Target, an NAD(P)-binding domain-containing protein from Gracilariopsis chorda (possibly one domain of it): MTTSILVLGASGRTGQQFINAAYDHPDHPQVHAFARNPQSLPSDIAEKCTSVQKGDALLTDQVYDALVATEATHIVVSIGVPNSAAQSTLRYDSAVAIIEAMRRYKHTVKTIIVSALGAGGSKIQFGFGIGMFYYFILRHVMRDHDRQEDTFDKYYQENKKGLLILRPTLLVDGQDGAKVLLFDGQGHTPSKTVDRYDMAVWVVNQICGDGDRFGEAVHITKAV
Starting binder, a 64-residue minibinder: MFDSLSPAARRRFLLRRLRRFLRAAFGRKPGRSNRRQQDAILREFRKAGSRAGLAAALSRHFLN

The two are predicted to dock like this:
């Protein structure tokens, strides 16, 4: 079966870099965008996609139709928080809908979720008081990440190698070309930021390679 | 307690903490890309001036 990557949240900053990383990969996997409004994809990103699937990740039928249309072997879940100041459960709600779509889809699918350092019990060790401020401001976002992780963990509990959880440090753009570093996530945070493209390249290498980190929650940052 | 502060005191507290956070994340002399991002976050905070607005700005710039 040809590697076919469906990117959920493709119009977001991270989703776009997953499309770029897949397009740039020498194995040339199929990469498909899933976007609520395909017009929101920049034309240079849309041109790199094998297809662009219109849909809302909250709607199981639309996720299912995209899985079927693309013959997906992998999904990248990069669902972002809306611009609203209100609390959001979007990551959790979409996880429920996506999983129901995958139960209907008759092929094995591997899932990569873009979580965050600070989720799943991991620690942000930037210095005295900085992590506490970050949690104070973002606690509801971190809870939404936690619920997303737990929901996918339960779905994959009998096939743990089907899931790769990413817990990056602060995501940034315009700093690509650095190596990435995996770290413990409970101790010192070796670097504060990681470039979205550099992280996406590492992930696509896992998808197209032996995938030896599938089954893990990885804490990933910029190598110093 | 943050919730017992006046609106102006809340804004000053959040701004002070945000500046410290951005310094920890990007260093004292960030490169042009990081400086541009830092300035954008500060502009968005000035418009919103609230804990919820700050959460949206940090999430948009660092978690999406």

Structures and outcomes alike are computed here, not measured, so every effect on binding is a prediction.

The target site centers on a helix rich in nonpolar side chains: Ile130, Phe133, Tyr134, Phe136, Ile137, Leu138, Val141 and Met142. Beside it lie Phe126 and the strand residues Leu170, Leu171 and Val172. Around this greasy ground are polar and charged spots, including Arg13, Arg91, Arg139, Lys192 and Arg196. The binder has three helices. In the starting model, helices 1 and 3 supply most of the nonpolar contact, helix 2 offers Ser33 and Asn34 to the target's Asp173 and Gln175, and the C-terminal end bonds with Thr14, Arg91 and Arg196. Each mutant is compared with the incumbent, the best design so far; the starting binder is the first.

Would the mutant F21S, A55M, L63A bind the target more weakly than the incumbent, or more strongly?
Result: Far more weakly, by prediction. In the incumbent, helix 1's Phe21 packs against target Phe126, Ile130, Phe133, Tyr134 and Leu170, while helix 3's Ala55 and Leu63 touch Ile137 and Met142. The mutant has no reliable modelled placement, so its new contacts cannot be read. Small, polar Ser21 probably fills the nonpolar pocket poorly, but the three replacements are not separated. The incumbent stays.

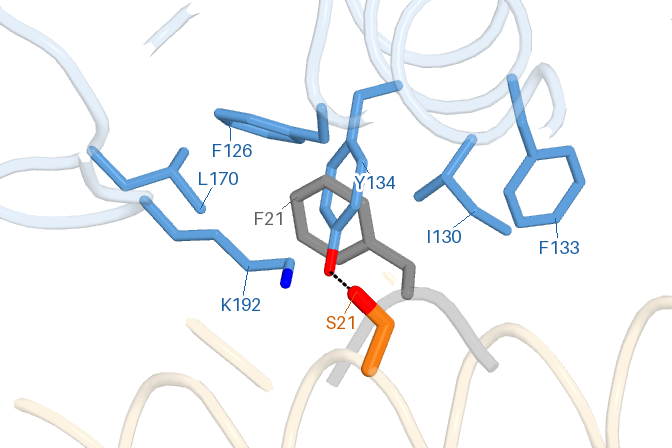
Close-up of F21S, with the old side chain gray, the new one orange and target residues Phe126, Ile130, Phe133, Tyr134, Leu170 and Lys192 blue. These views use one predicted model apiece and draw its polar contacts as dashes; only those that persist from model to model count as bonds in the text.

Evaluate how L58I, S59M, L63Y, all in helix 3, affects the binder compared with the incumbent.
Result: It is predicted to underperform. Ile58 keeps Leu138 but loses Ile137. Met59 gains Val141, and Tyr63 adds Ala116, Leu170 and a backbone bond to Arg91 while keeping Met142. Phe21 meanwhile loses Ile130. Perhaps the added bulk disturbs the fit elsewhere; no single replacement can be blamed. The incumbent stays.

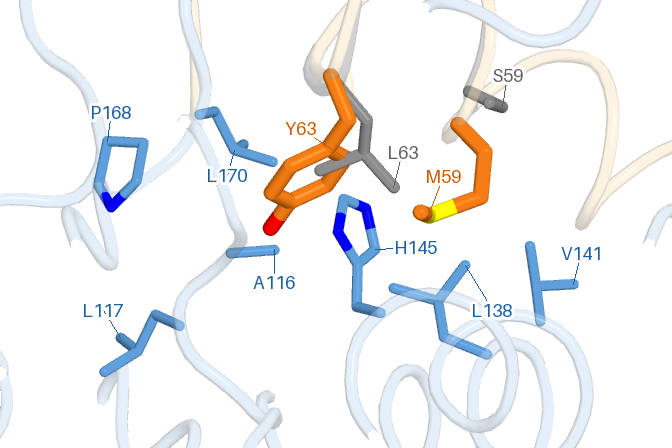
Close-up of L63Y and S59M, with target residues Ala116, Leu117, Leu138, Val141, His145, Pro168 and Leu170.

Is binding to the target enhanced by R17L, F21K, F26Y, three replacements in helix 1?
Result: No, it is predicted to be greatly diminished. Before, Arg17 packs on target Phe133, Phe21 fills its aromatic and aliphatic pocket, and Phe26 rests on Val172 and Thr193. Again the model gives no dependable placement. A likely contributor is Lys21, whose charge suits that nonpolar pocket badly, though the trio is tested only together. The incumbent stays.

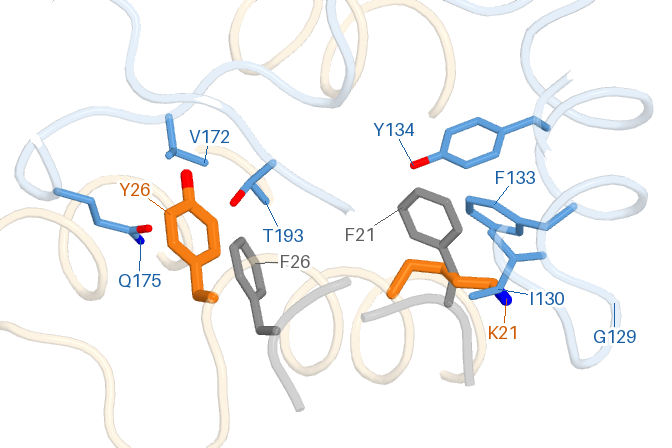
Close-up of F21K and F26Y, with target residues Gly129, Ile130, Phe133, Tyr134, Val172, Gln175 and Thr193.

After L14V, R17K, R20L in helix 1, does binding to the target go down?
Result: Yes, it is expected to go down. Lys17 still packs on target Phe133. Val14, smaller than leucine, keeps only a faint touch on Phe133, and Leu20 loses Arg20's slight contact with Ile130. Far away, Asn64 drops its hydrogen bond to Arg91. These contact changes explain the result only in part. The incumbent stays.

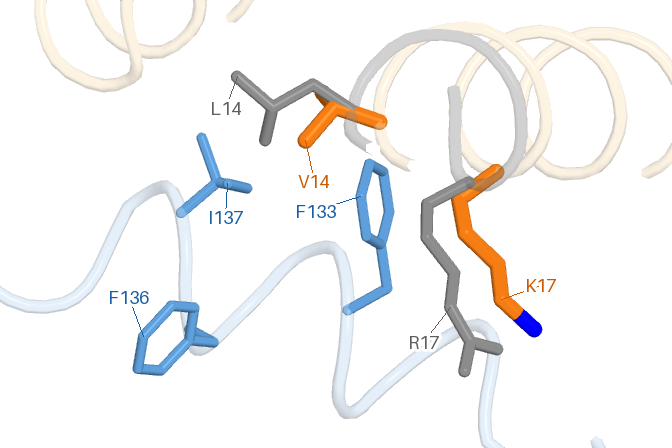
Close-up of L14V and R17K, with target residues Phe133, Phe136 and Ile137.

Up, down or flat: binding after L14H, F21W, L58N?
Result: Far down, by prediction. Leu14 only grazes the target beforehand, but Phe21 is deep in nonpolar company and helix 3's Leu58 packs on Ile137 and Leu138. The mutant's placement is too uncertain to read. Polar Asn58 is probably a poor substitute beside those two residues; the share owed to Trp21 or His14 is unknown. The incumbent stays.

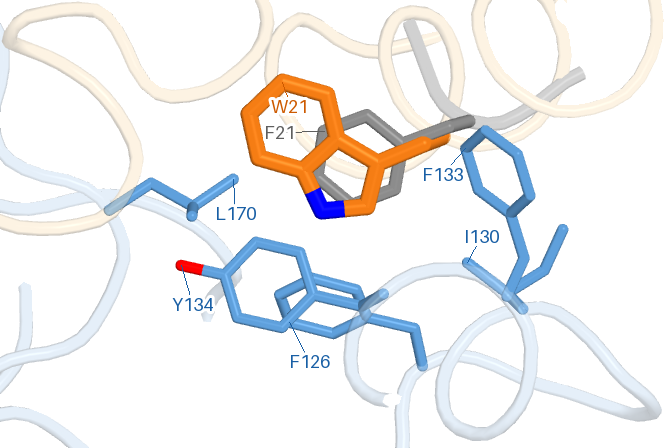
Close-up of F21W, laid onto the earlier design's pose, with target residues Phe126, Ile130, Phe133, Tyr134 and Leu170.

Would A52L, L58F, L63E, all in helix 3, bind more weakly than the incumbent, or more strongly?
Result: More weakly, by prediction. Leu52 moves from Ala85 to Ala86, and Phe58 adds Phe133 and Tyr134 to its contacts. Glu63 hydrogen-bonds with Tyr134 and His145 but gives up Met142, and Asn64 loses its bond to Arg91. Placing a negative charge in a largely nonpolar patch may cost more than the new bonds return. The incumbent stays.

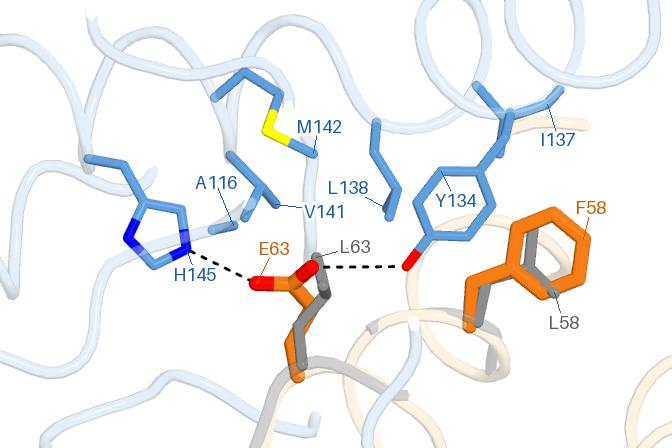
Close-up of L63E and L58F, with target residues Ala116, Tyr134, Ile137, Leu138, Val141, Met142 and His145.

Evaluate how L54M, A55K, L58I, again in helix 3, affects the binder compared with the incumbent.
Result: It is predicted to underperform badly. Met54 keeps Ile137 and gains Phe133, and Ile58 trades Ile137 for Tyr134. Lys55 only grazes its neighbors, where Ala55 packs on Ile137. Phe21 also loses Ile130, and Asn34 its bond to Gln175. Charged Lys55 is plausibly ill suited to this nonpolar surface, but the replacements arrive together. The incumbent stays.

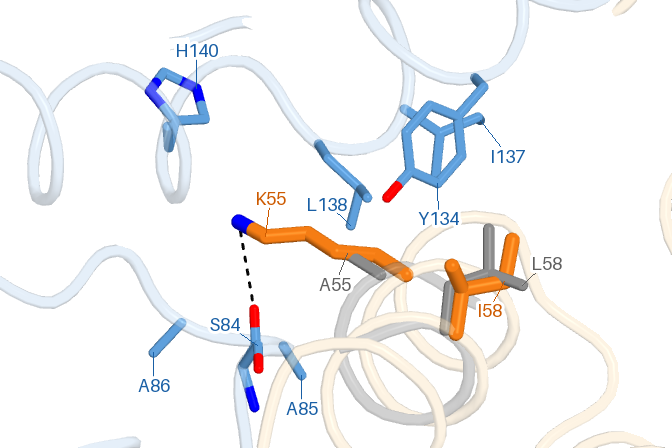
Close-up of A55K and L58I, with target residues Ser84, Ala85, Ala86, Tyr134, Ile137, Leu138 and His140.

Is binding to the target enhanced by F21M, N34L, L54M, one replacement in each helix?
Result: No, it is predicted to be essentially unaltered. Met21 keeps Ile130, Tyr134 and Leu170 but loses Phe126 and Phe133. Leu34 exchanges a hydrogen bond with Gln175 for packing on Val172 and Gln175, and Met54 gains Phe133. Methionine is still large and nonpolar, which may be why position 21 tolerates it here. The incumbent stays.

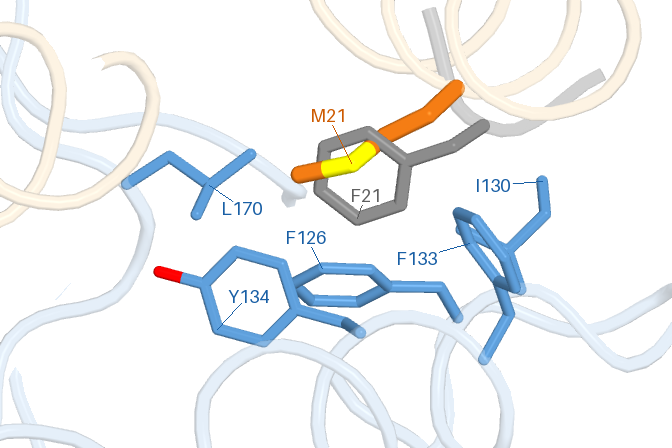
Close-up of F21M, with target residues Phe126, Ile130, Phe133, Tyr134 and Leu170.

After F13W, R19Q, N64D, does binding to the target go down?
Result: No, it is predicted to go up. In helix 1, Phe13 has no steady contact, while Trp13 packs on target Phe133 and Phe136. Position 19 makes no steady contact before or after. At the C-terminus, Asp64 keeps its other bonds and turns the hydrogen bond with Arg91 into a salt bridge. Opposite charges there, and a larger aromatic at 13, are reasonable explanations, though not separated. This mutant becomes the incumbent.

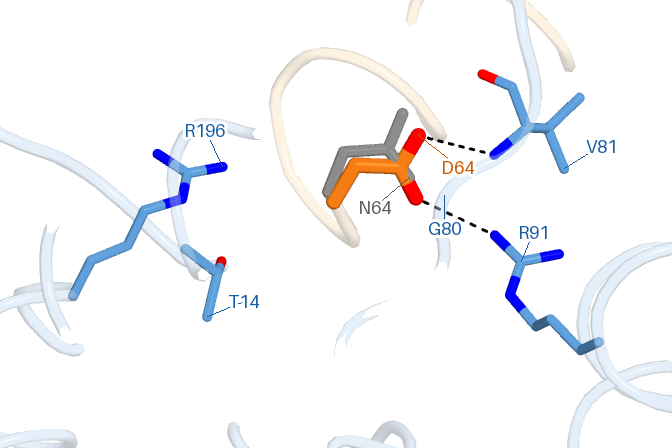
Close-up of N64D, with target residues Thr14, Gly80, Val81, Arg91 and Arg196.

Up, down or flat: binding after A25Q, R60T, L63V?
Result: Far down, by prediction. At the end of helix 1, Gln25 gains packing on Leu170 and Lys192. In helix 3, however, Thr60 loses bonds to Arg13 and Asn83, and Val63 loses steady packing on Val141 and Met142. Ser33 also loses its bond to Asp173. Shorter side chains at 60 and 63 probably reach less of the target, with the shares unresolved. The incumbent stays.

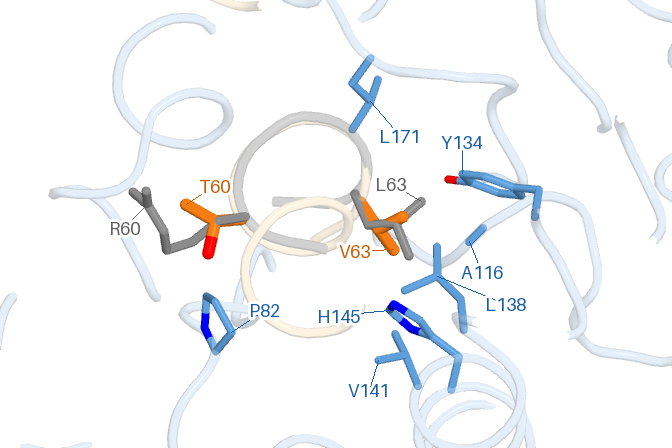
Close-up of L63V and R60T, with target residues Pro82, Ala116, Tyr134, Leu138, Val141, His145 and Leu171.

Would R17G, in helix 1, bind more weakly than the incumbent, or more strongly?
Result: More strongly, by prediction. Arg17 packs on target Phe133; Gly17 barely meets it. Yet Arg20 gains a hydrogen bond to the backbone of Phe128, and Ser59 now packs on Val141. Arg17's contact seems dispensable, and the gains elsewhere may account for the improvement, though the contacts do not show why they follow. This single replacement joins the others, giving a new incumbent.

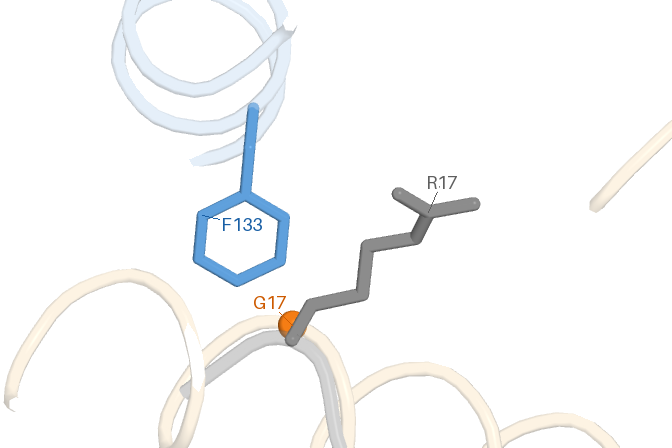
Close-up of R17G, with target residue Phe133.

Evaluate how R20S, A25V, L58I affects the binder compared with the incumbent.
Result: It is predicted to underperform. In helix 1, Ser20 loses the bond to Phe128 and the packing on Ile130, while Val25 gains Leu170. Ile58 in helix 3 still packs on Leu138. Nearby, Phe21 loses Phe126 and Phe26 loses Thr193. Serine is probably too short to replace arginine's reach, but the trio leaves this unproven. The incumbent stays.

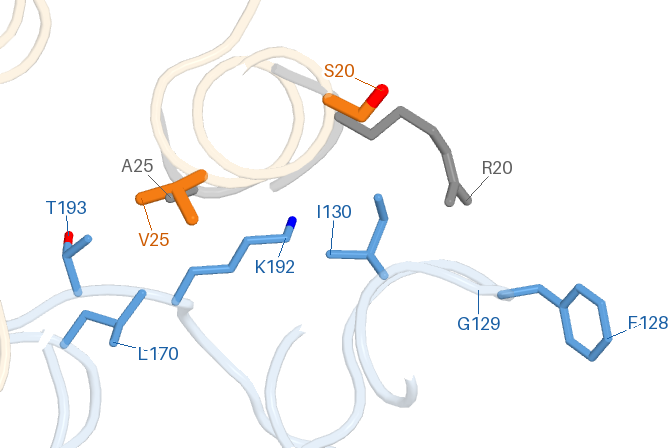
Close-up of A25V and R20S, with target residues Phe128, Gly129, Ile130, Leu170, Lys192 and Thr193.

Is binding to the target enhanced by F21L alone?
Result: No, it is predicted to stay about the same. Leu21 keeps Phe126, Ile130 and Tyr134 but loses Phe133 and Leu170. Arg60 gains a bond to the backbone of Pro82, while Ala24, Phe26 and Ser59 each lose a contact. A sizeable nonpolar side chain apparently serves here even without an aromatic ring. The incumbent stays.

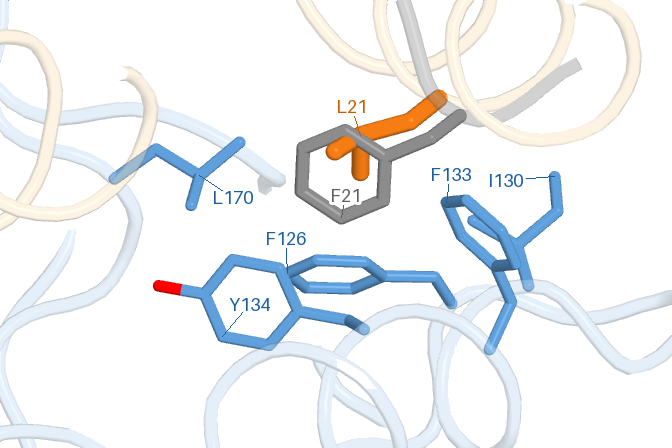
Close-up of F21L, with target residues Phe126, Ile130, Phe133, Tyr134 and Leu170.

After A55V, in helix 3, does binding to the target go down?
Result: Yes, it is predicted to go down. Val55 keeps Ile137 and even adds Leu138, but Ser59, one turn along, loses Val141. The extra bulk may be crowding a close-fitting spot, so that a local gain does not help the whole. The incumbent stays.

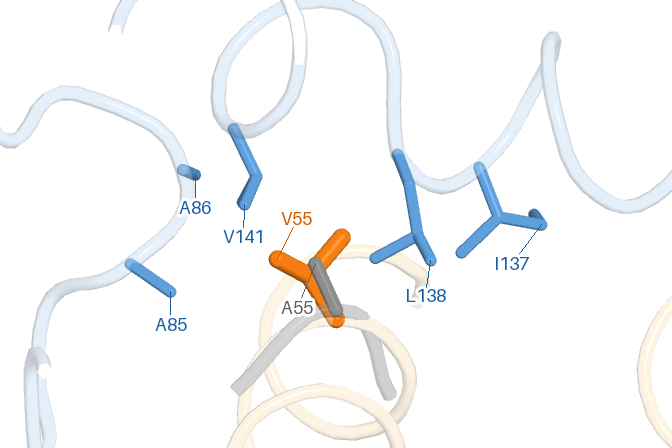
Close-up of A55V, with target residues Ala85, Ala86, Ile137, Leu138 and Val141.

Up, down or flat: binding after L18Y, in helix 1?
Result: Far down, by prediction. Both Leu18 and Tyr18 only brush target Phe133. The changes lie elsewhere: Arg20 and Arg51 lose their bonds to the backbones of Phe128 and Phe136, while Ala25, Phe26 and Arg51 gain some packing. Larger, more polar tyrosine may shift the helix, but the contacts do not fully explain so large a drop. The incumbent stays.

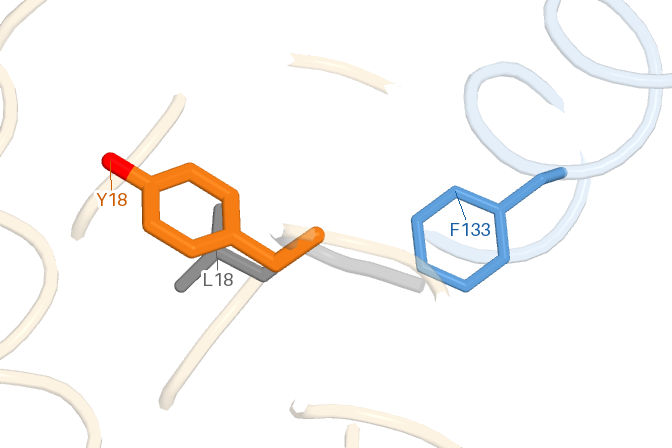
Close-up of L18Y, with target residue Phe133.

Would A24F, in helix 1, bind more weakly than the incumbent, or more strongly?
Result: More weakly, by prediction. Ala24 packs only on Ile130; Phe24 adds Phe126 and Lys192, plus a backbone bond to Lys192. But Phe21 loses Phe126, and Phe26 loses Val172 and Thr193. The large ring probably displaces neighbors that already use this surface well. The incumbent stays.

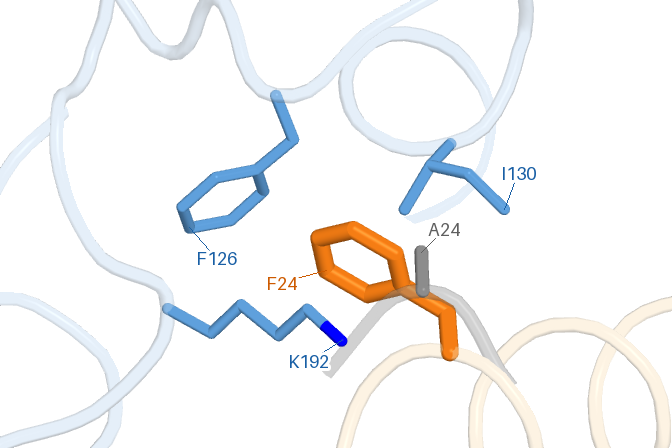
Close-up of A24F, with target residues Phe126, Ile130 and Lys192.

Evaluate how L63W, near the end of helix 3, affects the binder compared with the incumbent.
Result: It is predicted to underperform. Trp63 keeps Met142 and adds Ala116, Tyr134, Leu138 and Leu170, yet Asp64 loses its salt bridge with Arg91 and Arg20 its packing on Ile130. Tryptophan's size probably disturbs the neighboring end of the chain. The incumbent stays.

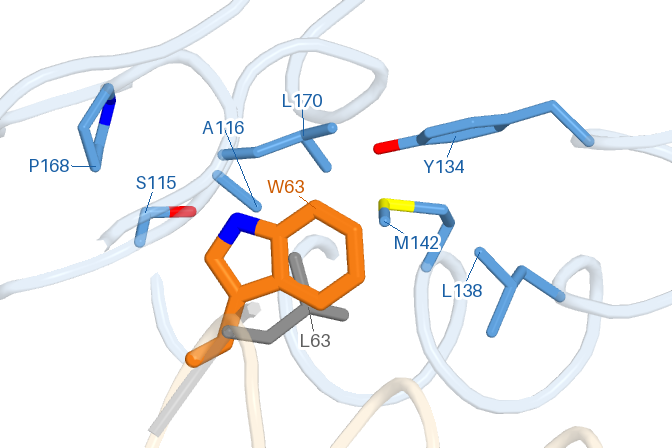
Close-up of L63W, with target residues Ser115, Ala116, Tyr134, Leu138, Met142, Pro168 and Leu170.

Is binding to the target enhanced by A24Y, S33R, I41M?
Result: No, it is predicted to be greatly diminished. Tyr24 gains Phe126, Lys192 and a backbone bond to Lys192, while Phe26 loses Thr193. In helix 2, Arg33 packs on Asp173 and Gly174 but loses Ser33's bond to the backbone of Asp173; position 41 has no steady contact either way. Bulk at 24 is again a plausible burden, though the replacements are not separated. The incumbent stays.

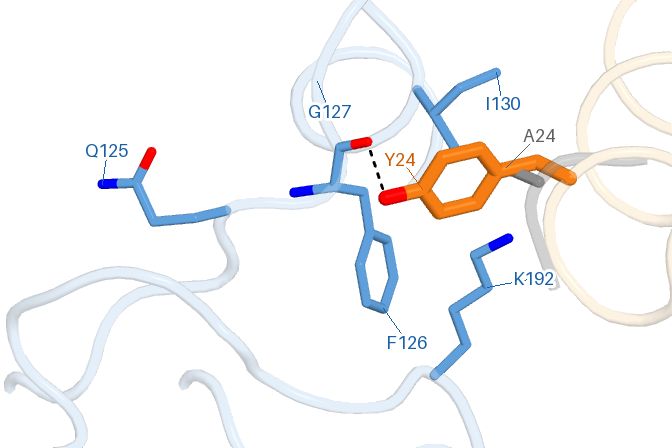
Close-up of A24Y, with target residues Gln125, Phe126, Gly127, Ile130 and Lys192.

The overall best is therefore the starting binder with F13W, R17G, R19Q and N64D, predicted to bind far more strongly than the start: MFDSLSPAARRRWLLRGLQRFLRAAFGRKPGRSNRRQQDAILREFRKAGSRAGLAAALSRHFLD

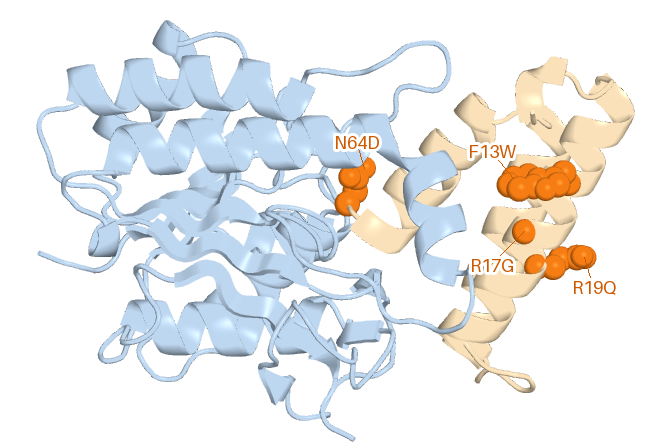
The whole final complex, target pale blue and binder pale orange, with the side chains that differ from the start as orange spheres.

What does this target want from a binder? The predictions favor a nonpolar face on helices 1 and 3, set against the target's 130–142 helix and Leu170. Position 21 needs a large nonpolar side chain: phenylalanine and leucine do about equally well, and methionine passes in company, while serine, lysine and tryptophan appear only in failing groups. Position 63 favors leucine; tryptophan alone weakens binding, and every other substitute sits in a weaker group. Leu58 is best kept, though its substitutes are never tested alone.

Small residues matter too. Position 55 favors alanine over valine, and position 24 favors alanine over phenylalanine. Leu18 should stay, even though its contact is slight. At position 17, glycine is favored over arginine. Trp13 on Phe133 and Phe136, and an acid at 64 facing Arg91, come from a successful group, so their separate worth is open. Arg20, Ser33 and Arg60 offer useful polar contacts, but the evidence for keeping them is likewise from groups. Above all, avoid charge in the nonpolar patch, and do not assume that more contact at one position means stronger predicted binding: bulky replacements often gain neighbors of their own while others lose theirs.